Researcher: An aspartate sits beside a proline in a short loop between two strands of our target, the epsilon subunit of F0F1 ATP synthase from Bdellovibrionales. The binder is an antibody Fv, numbered sequentially along each chain.

Target sequence: MQLSLISPDKLVFNNKAVSSIAVVSTEGCLQVLKGHAPLLTTLGKGALKFYDINKKAFSSYFVEGGYLEVSPQGNVLILAETLKD

Starting design: VH: EVQLQESGPSLVKPSQTLSLTCSVTGDSVSSNYWSWIRKFPGNKLEYMGYIDNEGETAYHPSLKSRISITRDTSKNQHYLQLSSVTTEDTATYYCANNFTGYWGEGTLVTVSA VL: DIVLTQSPATLSVTPGDSVSLSCRASQSVDNYLHWYQQKSHESPRLLIKYAKYRASGIPSRFSGSGSGTDFTLSINSVETEDFGMYFCQQSYNDVYTFGGGTKLEIK

The predicted pose of the binder on its target:
Amino acid sequence: MQLSLISPDKLVFNNKAVSSIAVVSTEGCLQVLKGHAPLLTTLGKGALKFYDINKKAFSSYFVEGGYLEVSPQGNVLILAETLKD
Amino acid sequence: EVQLQESGPSLVKPSQTLSLTCSVTGDSVSSNYWSWIRKFPGNKLEYMGYIDNEGETAYHPSLKSRISITRDTSKNQHYLQLSSVTTEDTATYYCANNFTGYWGEGTLVTVSA
Amino acid sequence: DIVLTQSPATLSVTPGDSVSLSCRASQSVDNYLHWYQQKSHESPRLLIKYAKYRASGIPSRFSGSGSGTDFTLSINSVETEDFGMYFCQQSYNDVYTFGGGTKLEIK
């Protein structure tokens, strides 16, 4: 599963290999794993956490606002309005 | 706000190395992706390559043997070097953070004997 | 590399018309497709990122759609400032490529 993370002023990364993504949507907490159905949702205020396969470690960001999209191919795009480490 | 400015020679002779500098203000060169893109006569764009926030590069395969993109974090600059130029390398060269929409004004480089 | 084919090559319209520009990829690029505008003597300007998300400051008359291999940029009610070149660009793999462009010109 690949994750791309974008903010208005920064491309944080493109197509990072990840095994899990946890984020706060406007409708509640959301976890995305391999095989997740296509989805488009808006982001609330909270932590974005993901497991980086290549670094074998979790990474975390604070996100407020924006979008999360799971494509039909199962790739995940996060366009954050506000992003902090 | 982020601002980008290209600098370097406007005329280069064939077989020489084209060297351009991109000066970045309003952001750190180590905290983002930075790209070189060129526009040929006839309105064709080529994405030459980028350097990421970790200093890793990716290059267009047609240029891979002749291109180098580097950075200097202390000067907040990144650089393009293109060796063994020919007249086919005549183009307007842009530095950009193209995913966030920040582009330099571009610099025309003519390769001519 | 991934070839992006833009059509039409030239599109002549009157201000106020609504138009659609096509970009077709030689293989799937998922939603990793971006749209740029370039007016004469200006740097390219990002319009749409990741198929459908407007860049900051882009008027709502610009919209993007599509996924996989077929993508469309739509301009609802073209204004005189919109004339110029339009390019698509993919970032699906390490070899980013641009389309050949569509010229939007006044009729």

Modeller: That is target Asp9, whose backbone accepts a hydrogen bond from heavy Asn32. I label binder residues heavy or light; all others belong to the target. Every structure and outcome here is computed, not measured.

Researcher: What happens with heavy p.Asn53Phe in CDR-H2 and light p.Tyr92His in CDR-L3?

Modeller: The pair is predicted to weaken binding relative to the parent, meaning the best design so far. Heavy 53 only grazes Val12 either way, and light 92 keeps its backbone hydrogen bond to Asn15, so the contacts don't explain the loss.

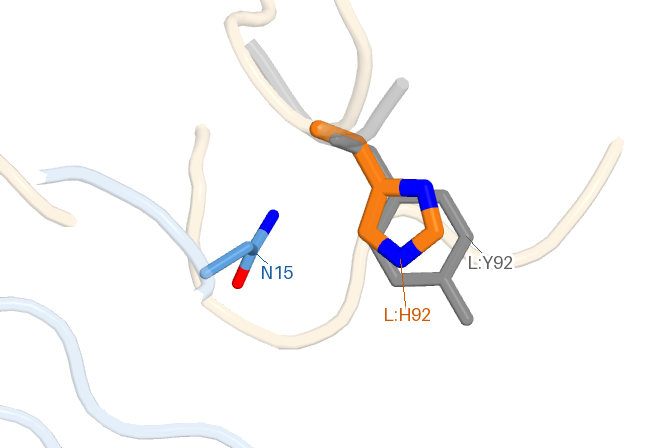
Light p.Tyr92His beside Asn15, with the old side chain gray, the new one orange and the target blue. These views use one predicted model apiece and draw its polar contacts as dashes; only those that persist from model to model count as bonds in the text.

Researcher: And heavy p.Phe99Leu in CDR-H3 with light p.Tyr50Ala in CDR-L2?

Modeller: This candidate is predicted to be very harmful. In the parent, heavy Phe99 rests against Leu11, while light Tyr50 covers Ile6 and Leu77 and hydrogen-bonds to Asn14. The candidate cannot be placed reliably. Removing both rings plausibly costs hydrophobic contact, though their shares are unknown.

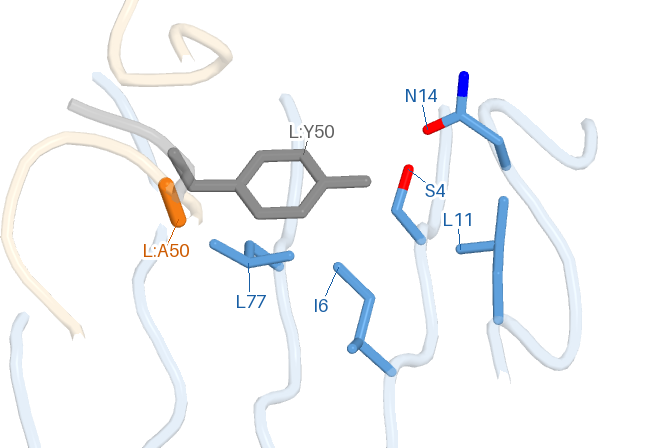
Light p.Tyr50Ala with target Ile6, Asn14 and Leu77.

Researcher: What about heavy p.Asn32Trp in CDR-H1 with heavy p.Asn53Tyr?

Modeller: They are predicted to weaken binding greatly, leaving the binding mode uncertain. Heavy Asn32 lies against Lys10 and bonds to the backbone of Asp9 and Leu11. A bulky indole probably cannot reproduce that small amide's bonds, but the tyrosine may contribute too.

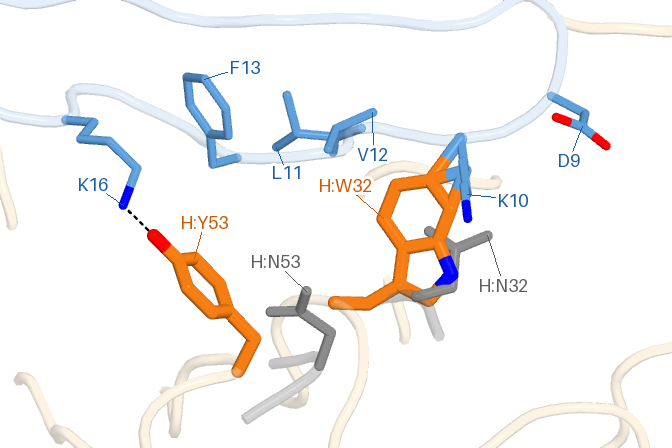
Heavy p.Asn32Trp and p.Asn53Tyr with target Asp9, Lys10, Leu11 and Val12.

Researcher: How do heavy p.Tyr33Phe in CDR-H1 and light p.Tyr32Arg in CDR-L1 fare?

Modeller: They are predicted to strengthen binding, and both carry forward. Heavy Phe33 still covers Leu11 and Phe13, suggesting the hydroxyl is dispensable. Light Arg32 gives up the tyrosine's packing against Asn14 and Asn15 but keeps hydrogen bonds to Ser4 and Asn15, polar partners that suit its guanidinium. The backbone of light Ser91 also gains a bond to Asn15. Neither swap can take sole credit.

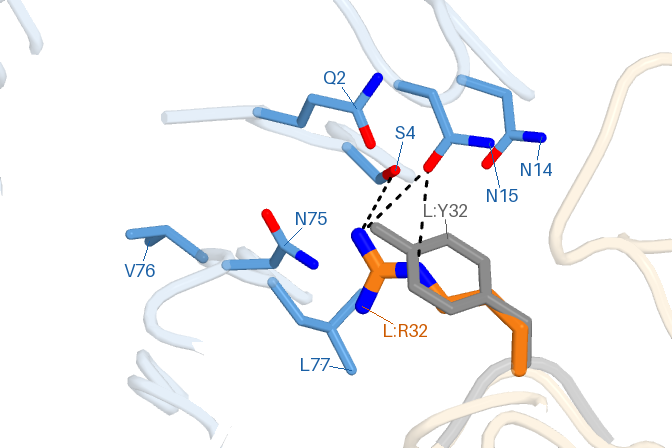
Light p.Tyr32Arg with target Ser4, Asn14 and Asn15.

Researcher: What follows from heavy p.Thr100Phe in CDR-H3 with light p.Asn31Lys in CDR-L1?

Modeller: Predicted binding is much weaker, with no dependable placement. Heavy Thr100 nestles against Pro8, Asp9 and Lys10, where a phenyl ring may not fit. Light Asn31 only skims Glu69, Ser71 and Leu77, but its replacement could also matter.

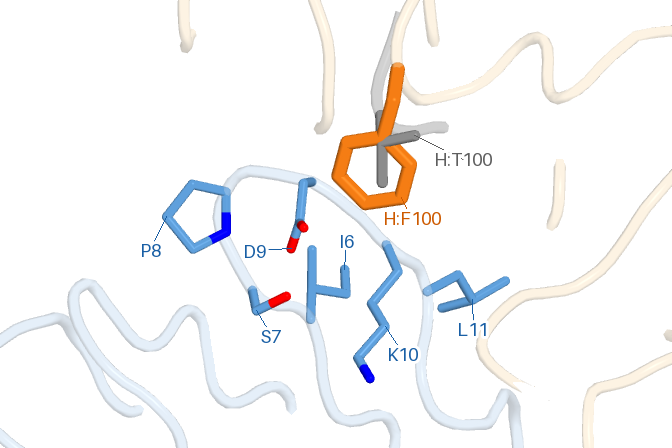
Heavy p.Thr100Phe with target Pro8, Asp9 and Lys10.

Researcher: And light p.Asn31Gln alone?

Modeller: It is predicted to be very harmful, and the complex becomes uncertain. Glutamine keeps the amide and adds just one methylene. The asparagine's faint contacts don't explain so large a loss; perhaps its length matters to the loop's shape.

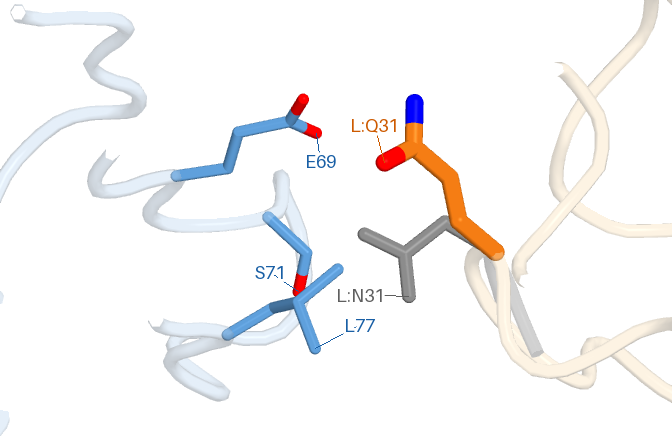
Light p.Asn31Gln with target Glu69, Ser71 and Leu77.

Researcher: What does the framework swap light p.Lys49Ile do?

Modeller: It is predicted to be harmless but no real help, so the parent keeps lysine. That lysine leans on Leu79, which isoleucine scarcely reaches. Light Tyr50 gains contact with Ser4 while light Tyr53 loses Tyr67, possibly an even trade.

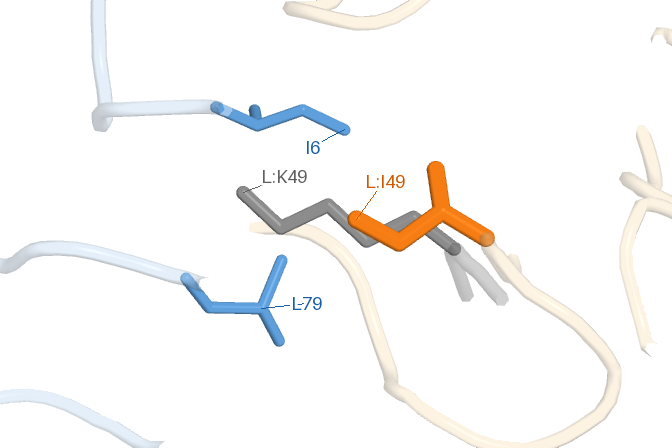
Light p.Lys49Ile with target Ile6 and Leu79.

Researcher: How about heavy p.Asn98Ser and p.Phe99Ile, neighbours in CDR-H3?

Modeller: Together they are predicted to be helpful, and this candidate becomes the parent. Neither residue at heavy 98 holds a steady contact. Heavy Ile99 only brushes Ile6 and Leu11, while heavy Thr100 picks up packing against Leu11, the phenylalanine's former partner. Smaller side chains may let the loop settle differently.

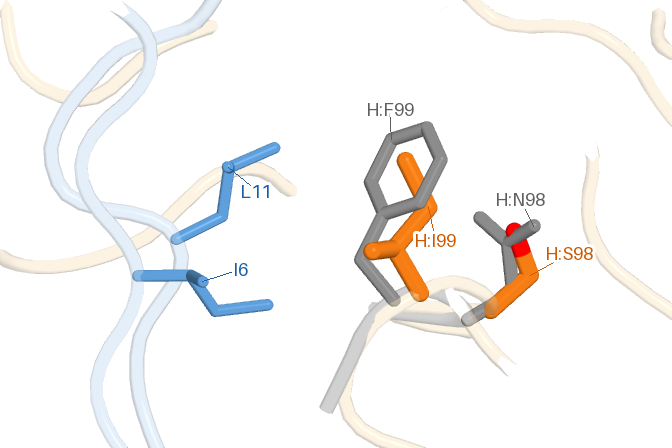
Heavy p.Phe99Ile and p.Asn98Ser with target Ile6 and Leu11.

Researcher: What of heavy p.Asn53Ser with light p.Asp30Val in CDR-L1?

Modeller: These swaps are predicted to weaken binding sharply, and the candidate's position is unreliable. Light Asp30 hydrogen-bonds to Ser71 and Asn75 and lies against Gln73. Valine's side chain cannot make those bonds, a likelier cause than altering heavy 53's glancing contact with Val12, though the two aren't separated.

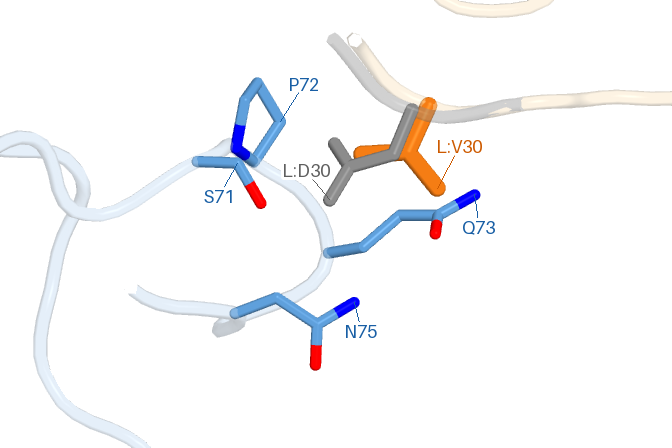
Light p.Asp30Val, laid onto the parent's pose, with target Ser71, Gln73 and Asn75.

Researcher: And heavy p.Thr100Gly with light p.Asn31Ser?

Modeller: That combination is predicted to be very harmful. Glycine gives up the threonine's packing against Ile6, Asp9, Lys10 and Leu11. Heavy Asn32 loses its bonds to the target backbone, and light Ser28 its bond to Gln73. New bonds form from light Ser31 to Glu69, heavy Ser31 to Lys10 and heavy Asn97 to Asp9, but apparently do not compensate.

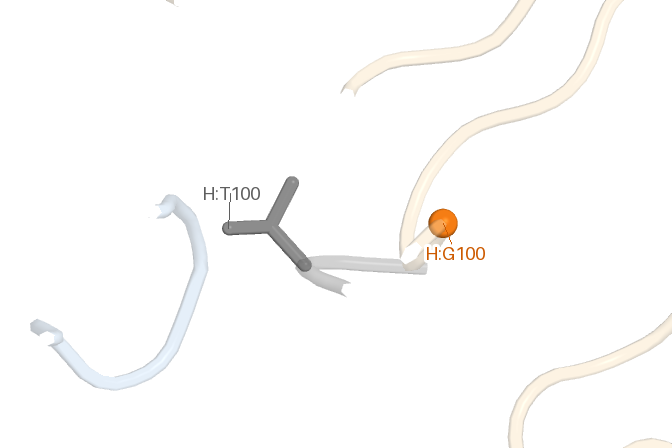
Heavy p.Thr100Gly, with the parent laid onto the new pose and no target residue near enough to draw.

Researcher: What about light p.Asp30Gly with light p.Lys52Ala in CDR-L2?

Modeller: Binding is predicted to weaken greatly, and no trustworthy arrangement emerges. The swaps remove both the carboxylate that bonds to Ser71 and Asn75 and the amine that forms a salt bridge with Glu69. Either loss could loosen this polar edge.

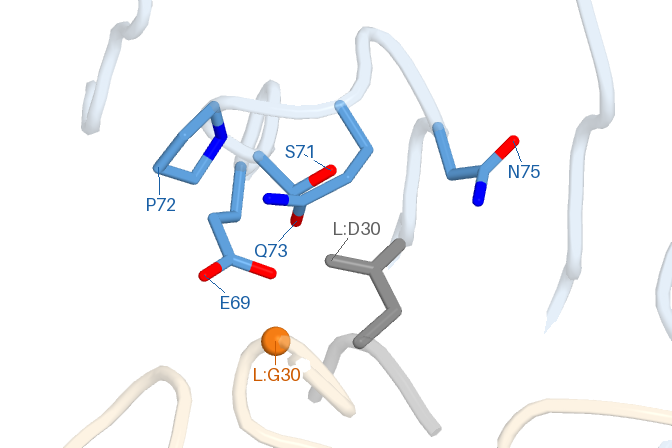
Light p.Asp30Gly with target Glu69, Ser71 and Asn75.

Researcher: How does heavy p.Thr100Asn do on its own?

Modeller: It is predicted to strengthen binding and joins the parent. Asparagine keeps the packing against Ile6, Asp9 and Lys10 and adds hydrogen bonds to the backbone of Ser7, Pro8 and Leu11. An amide both donates and accepts, which probably suits this loop's exposed backbone. Nearby, Lys10 gains a salt bridge with heavy Asp27 and a bond with heavy Ser31, and heavy Phe33 reaches Asn14.

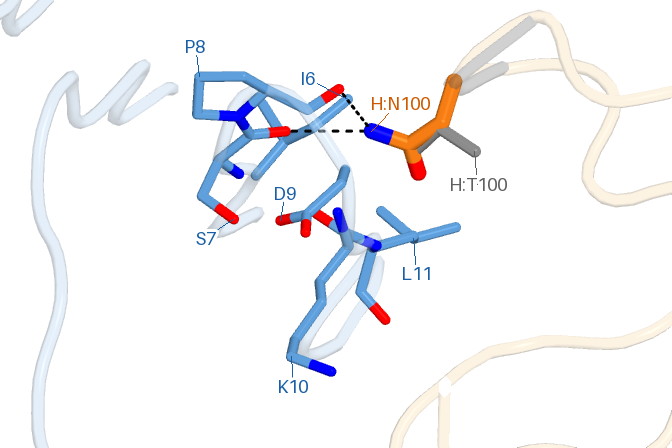
Heavy p.Thr100Asn with target Ser7, Pro8, Asp9 and Leu11.

Researcher: And light p.Asp30Phe by itself?

Modeller: This swap is predicted to be very harmful, with the binding mode left in doubt. A phenyl ring adds bulk and offers Ser71 and Asn75 no hydrogen bond. Valine and glycine also lack such bonding groups, so the position seems to need a polar partner for them.

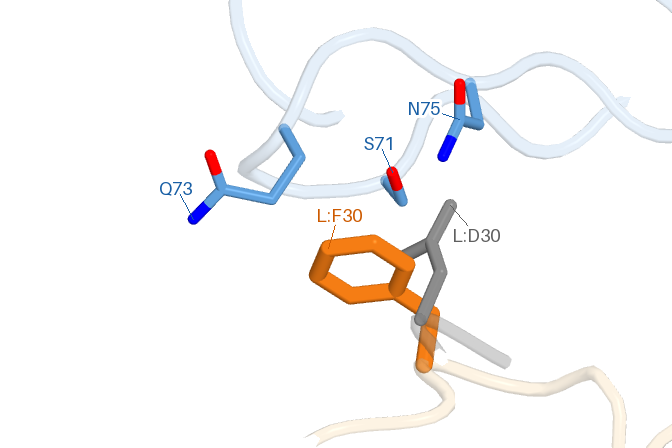
Light p.Asp30Phe with target Ser71, Gln73 and Asn75.

Researcher: What comes of heavy p.Tyr102Glu in CDR-H3 with light p.Tyr50Arg?

Modeller: They are predicted to weaken binding severely. Heavy Tyr102 lies against Asp9, which might repel glutamate, and light Tyr50 covers Ile6 and Leu77, a greasy patch probably ill suited to a charge. Without a credible structure for the candidate, both remain inferences.

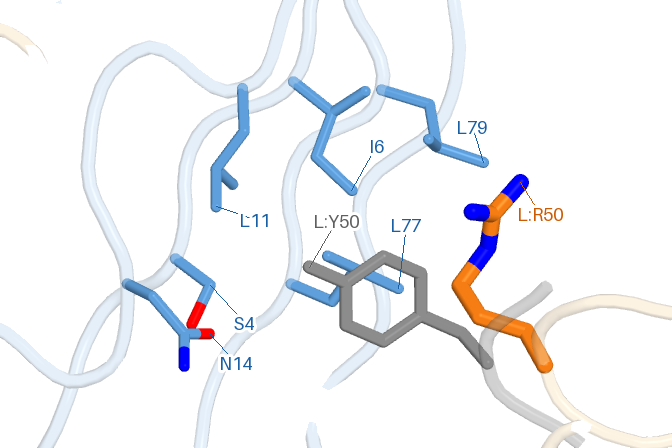
Light p.Tyr50Arg with target Ile6, Asn14 and Leu77.

Researcher: And heavy p.Tyr102Met with light p.Tyr92Gly?

Modeller: The pair is predicted to be helpful, and both are kept. Uncharged methionine preserves the contact with Asp9. Light Gly92 retains the backbone bond to Asn15, which needs no side chain, but loses the tyrosine's bond to Gln73. Heavy Phe33 also lets go of Asn14, so the contacts leave the gain unexplained.

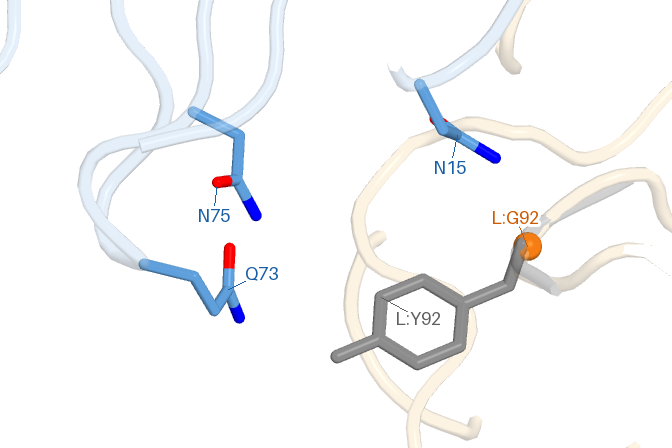
Light p.Tyr92Gly with target Asn15, Gln73 and Asn75.

Researcher: How do heavy p.Asn53Phe and p.Asn100Lys fare?

Modeller: They are predicted to be very harmful. In this parent, heavy Asn53 bonds to the backbone of Val12; phenylalanine merely rests against that residue. Heavy Lys100 touches only Asp9, while heavy Phe33 loses Phe13 and heavy Met102 loses Asp9, though heavy Ile99 gains Leu11. A positive charge near Asp9 seems a poor substitute for the lost bonds to the target backbone.

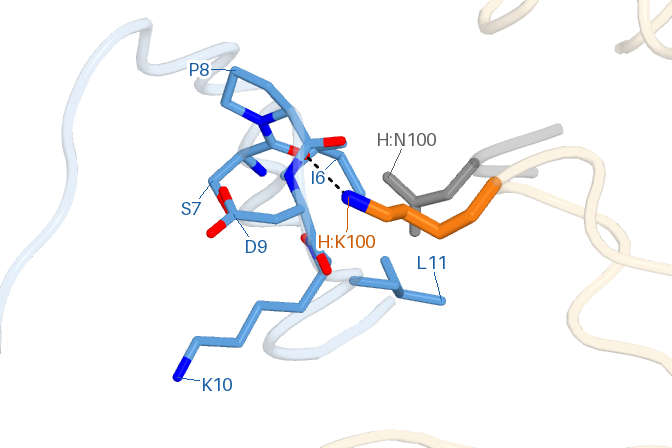
Heavy p.Asn100Lys with target Ser7, Pro8, Asp9 and Leu11.

Researcher: What about heavy p.Asn53Pro with light p.Tyr50His?

Modeller: This candidate is predicted to weaken binding, so the parent stands. Proline loses the bond to Val12. Histidine still covers Ile6 and Leu77 but drops the contact with Ser4 and the bond to Asn14, perhaps through its shorter reach. Heavy Asn100 also slips off Ile6.

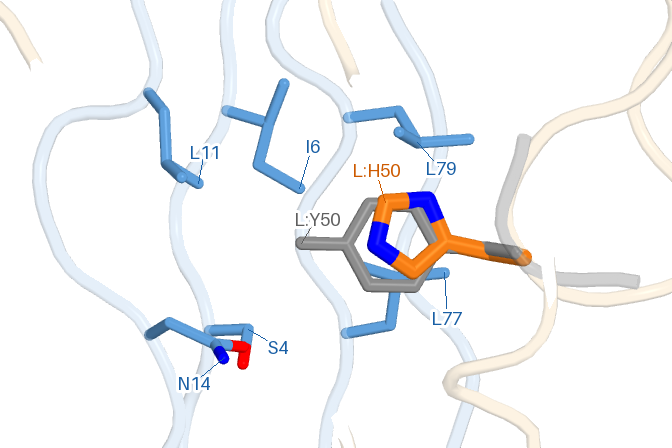
Light p.Tyr50His with target Ser4, Ile6, Asn14 and Leu77.

Researcher: Which design comes out best overall?

Modeller: The one carrying heavy p.Tyr33Phe, p.Asn98Ser, p.Phe99Ile, p.Thr100Asn and p.Tyr102Met, with light p.Tyr32Arg and p.Tyr92Gly. It is predicted to bind far better than the start, with a confidently modelled interface.

Final design: VH: EVQLQESGPSLVKPSQTLSLTCSVTGDSVSSNFWSWIRKFPGNKLEYMGYIDNEGETAYHPSLKSRISITRDTSKNQHYLQLSSVTTEDTATYYCANSINGMWGEGTLVTVSA VL: DIVLTQSPATLSVTPGDSVSLSCRASQSVDNRLHWYQQKSHESPRLLIKYAKYRASGIPSRFSGSGSGTDFTLSINSVETEDFGMYFCQQSGNDVYTFGGGTKLEIK

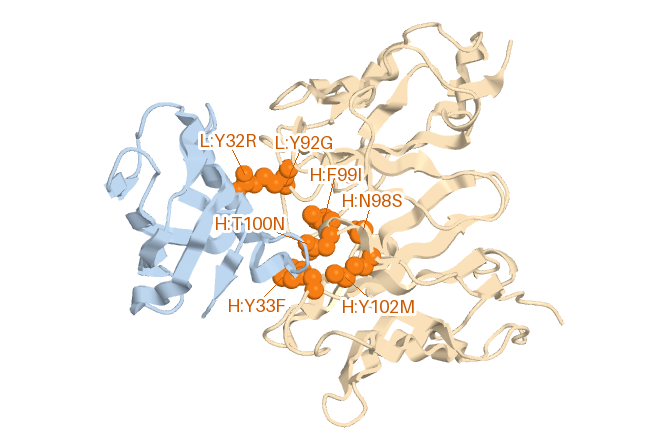
The final complex, with the target pale blue, the binder pale orange and side chains that differ from the start as orange spheres.

Researcher: So what does this target want from a binder?

Modeller: The predictions favor small amides that bond to the target backbone from Ser7 to Val12: asparagine at heavy 32, 53 and, most clearly, 100. They favor aromatic rings over the hydrophobic strands, with heavy Phe33 on Leu11 and Phe13, light Tyr50 on Ile6 and Leu77, and light Tyr53 on Leu77 and Leu79. The polar residues take matching partners: light Asp30 for Ser71 and Asn75, light Arg32 for Ser4 and Asn15, light Lys52 for Glu69 and heavy Glu54 for Lys55. At light 92, backbone appears sufficient.

They disfavor a phenyl ring at light 30 and lengthening light Asn31. With less certainty, because those swaps come in pairs, they also argue against valine or glycine at light 30, replacing light Tyr50, bulk at heavy 32, an acid at heavy 102, and glycine, phenylalanine or lysine at heavy 100.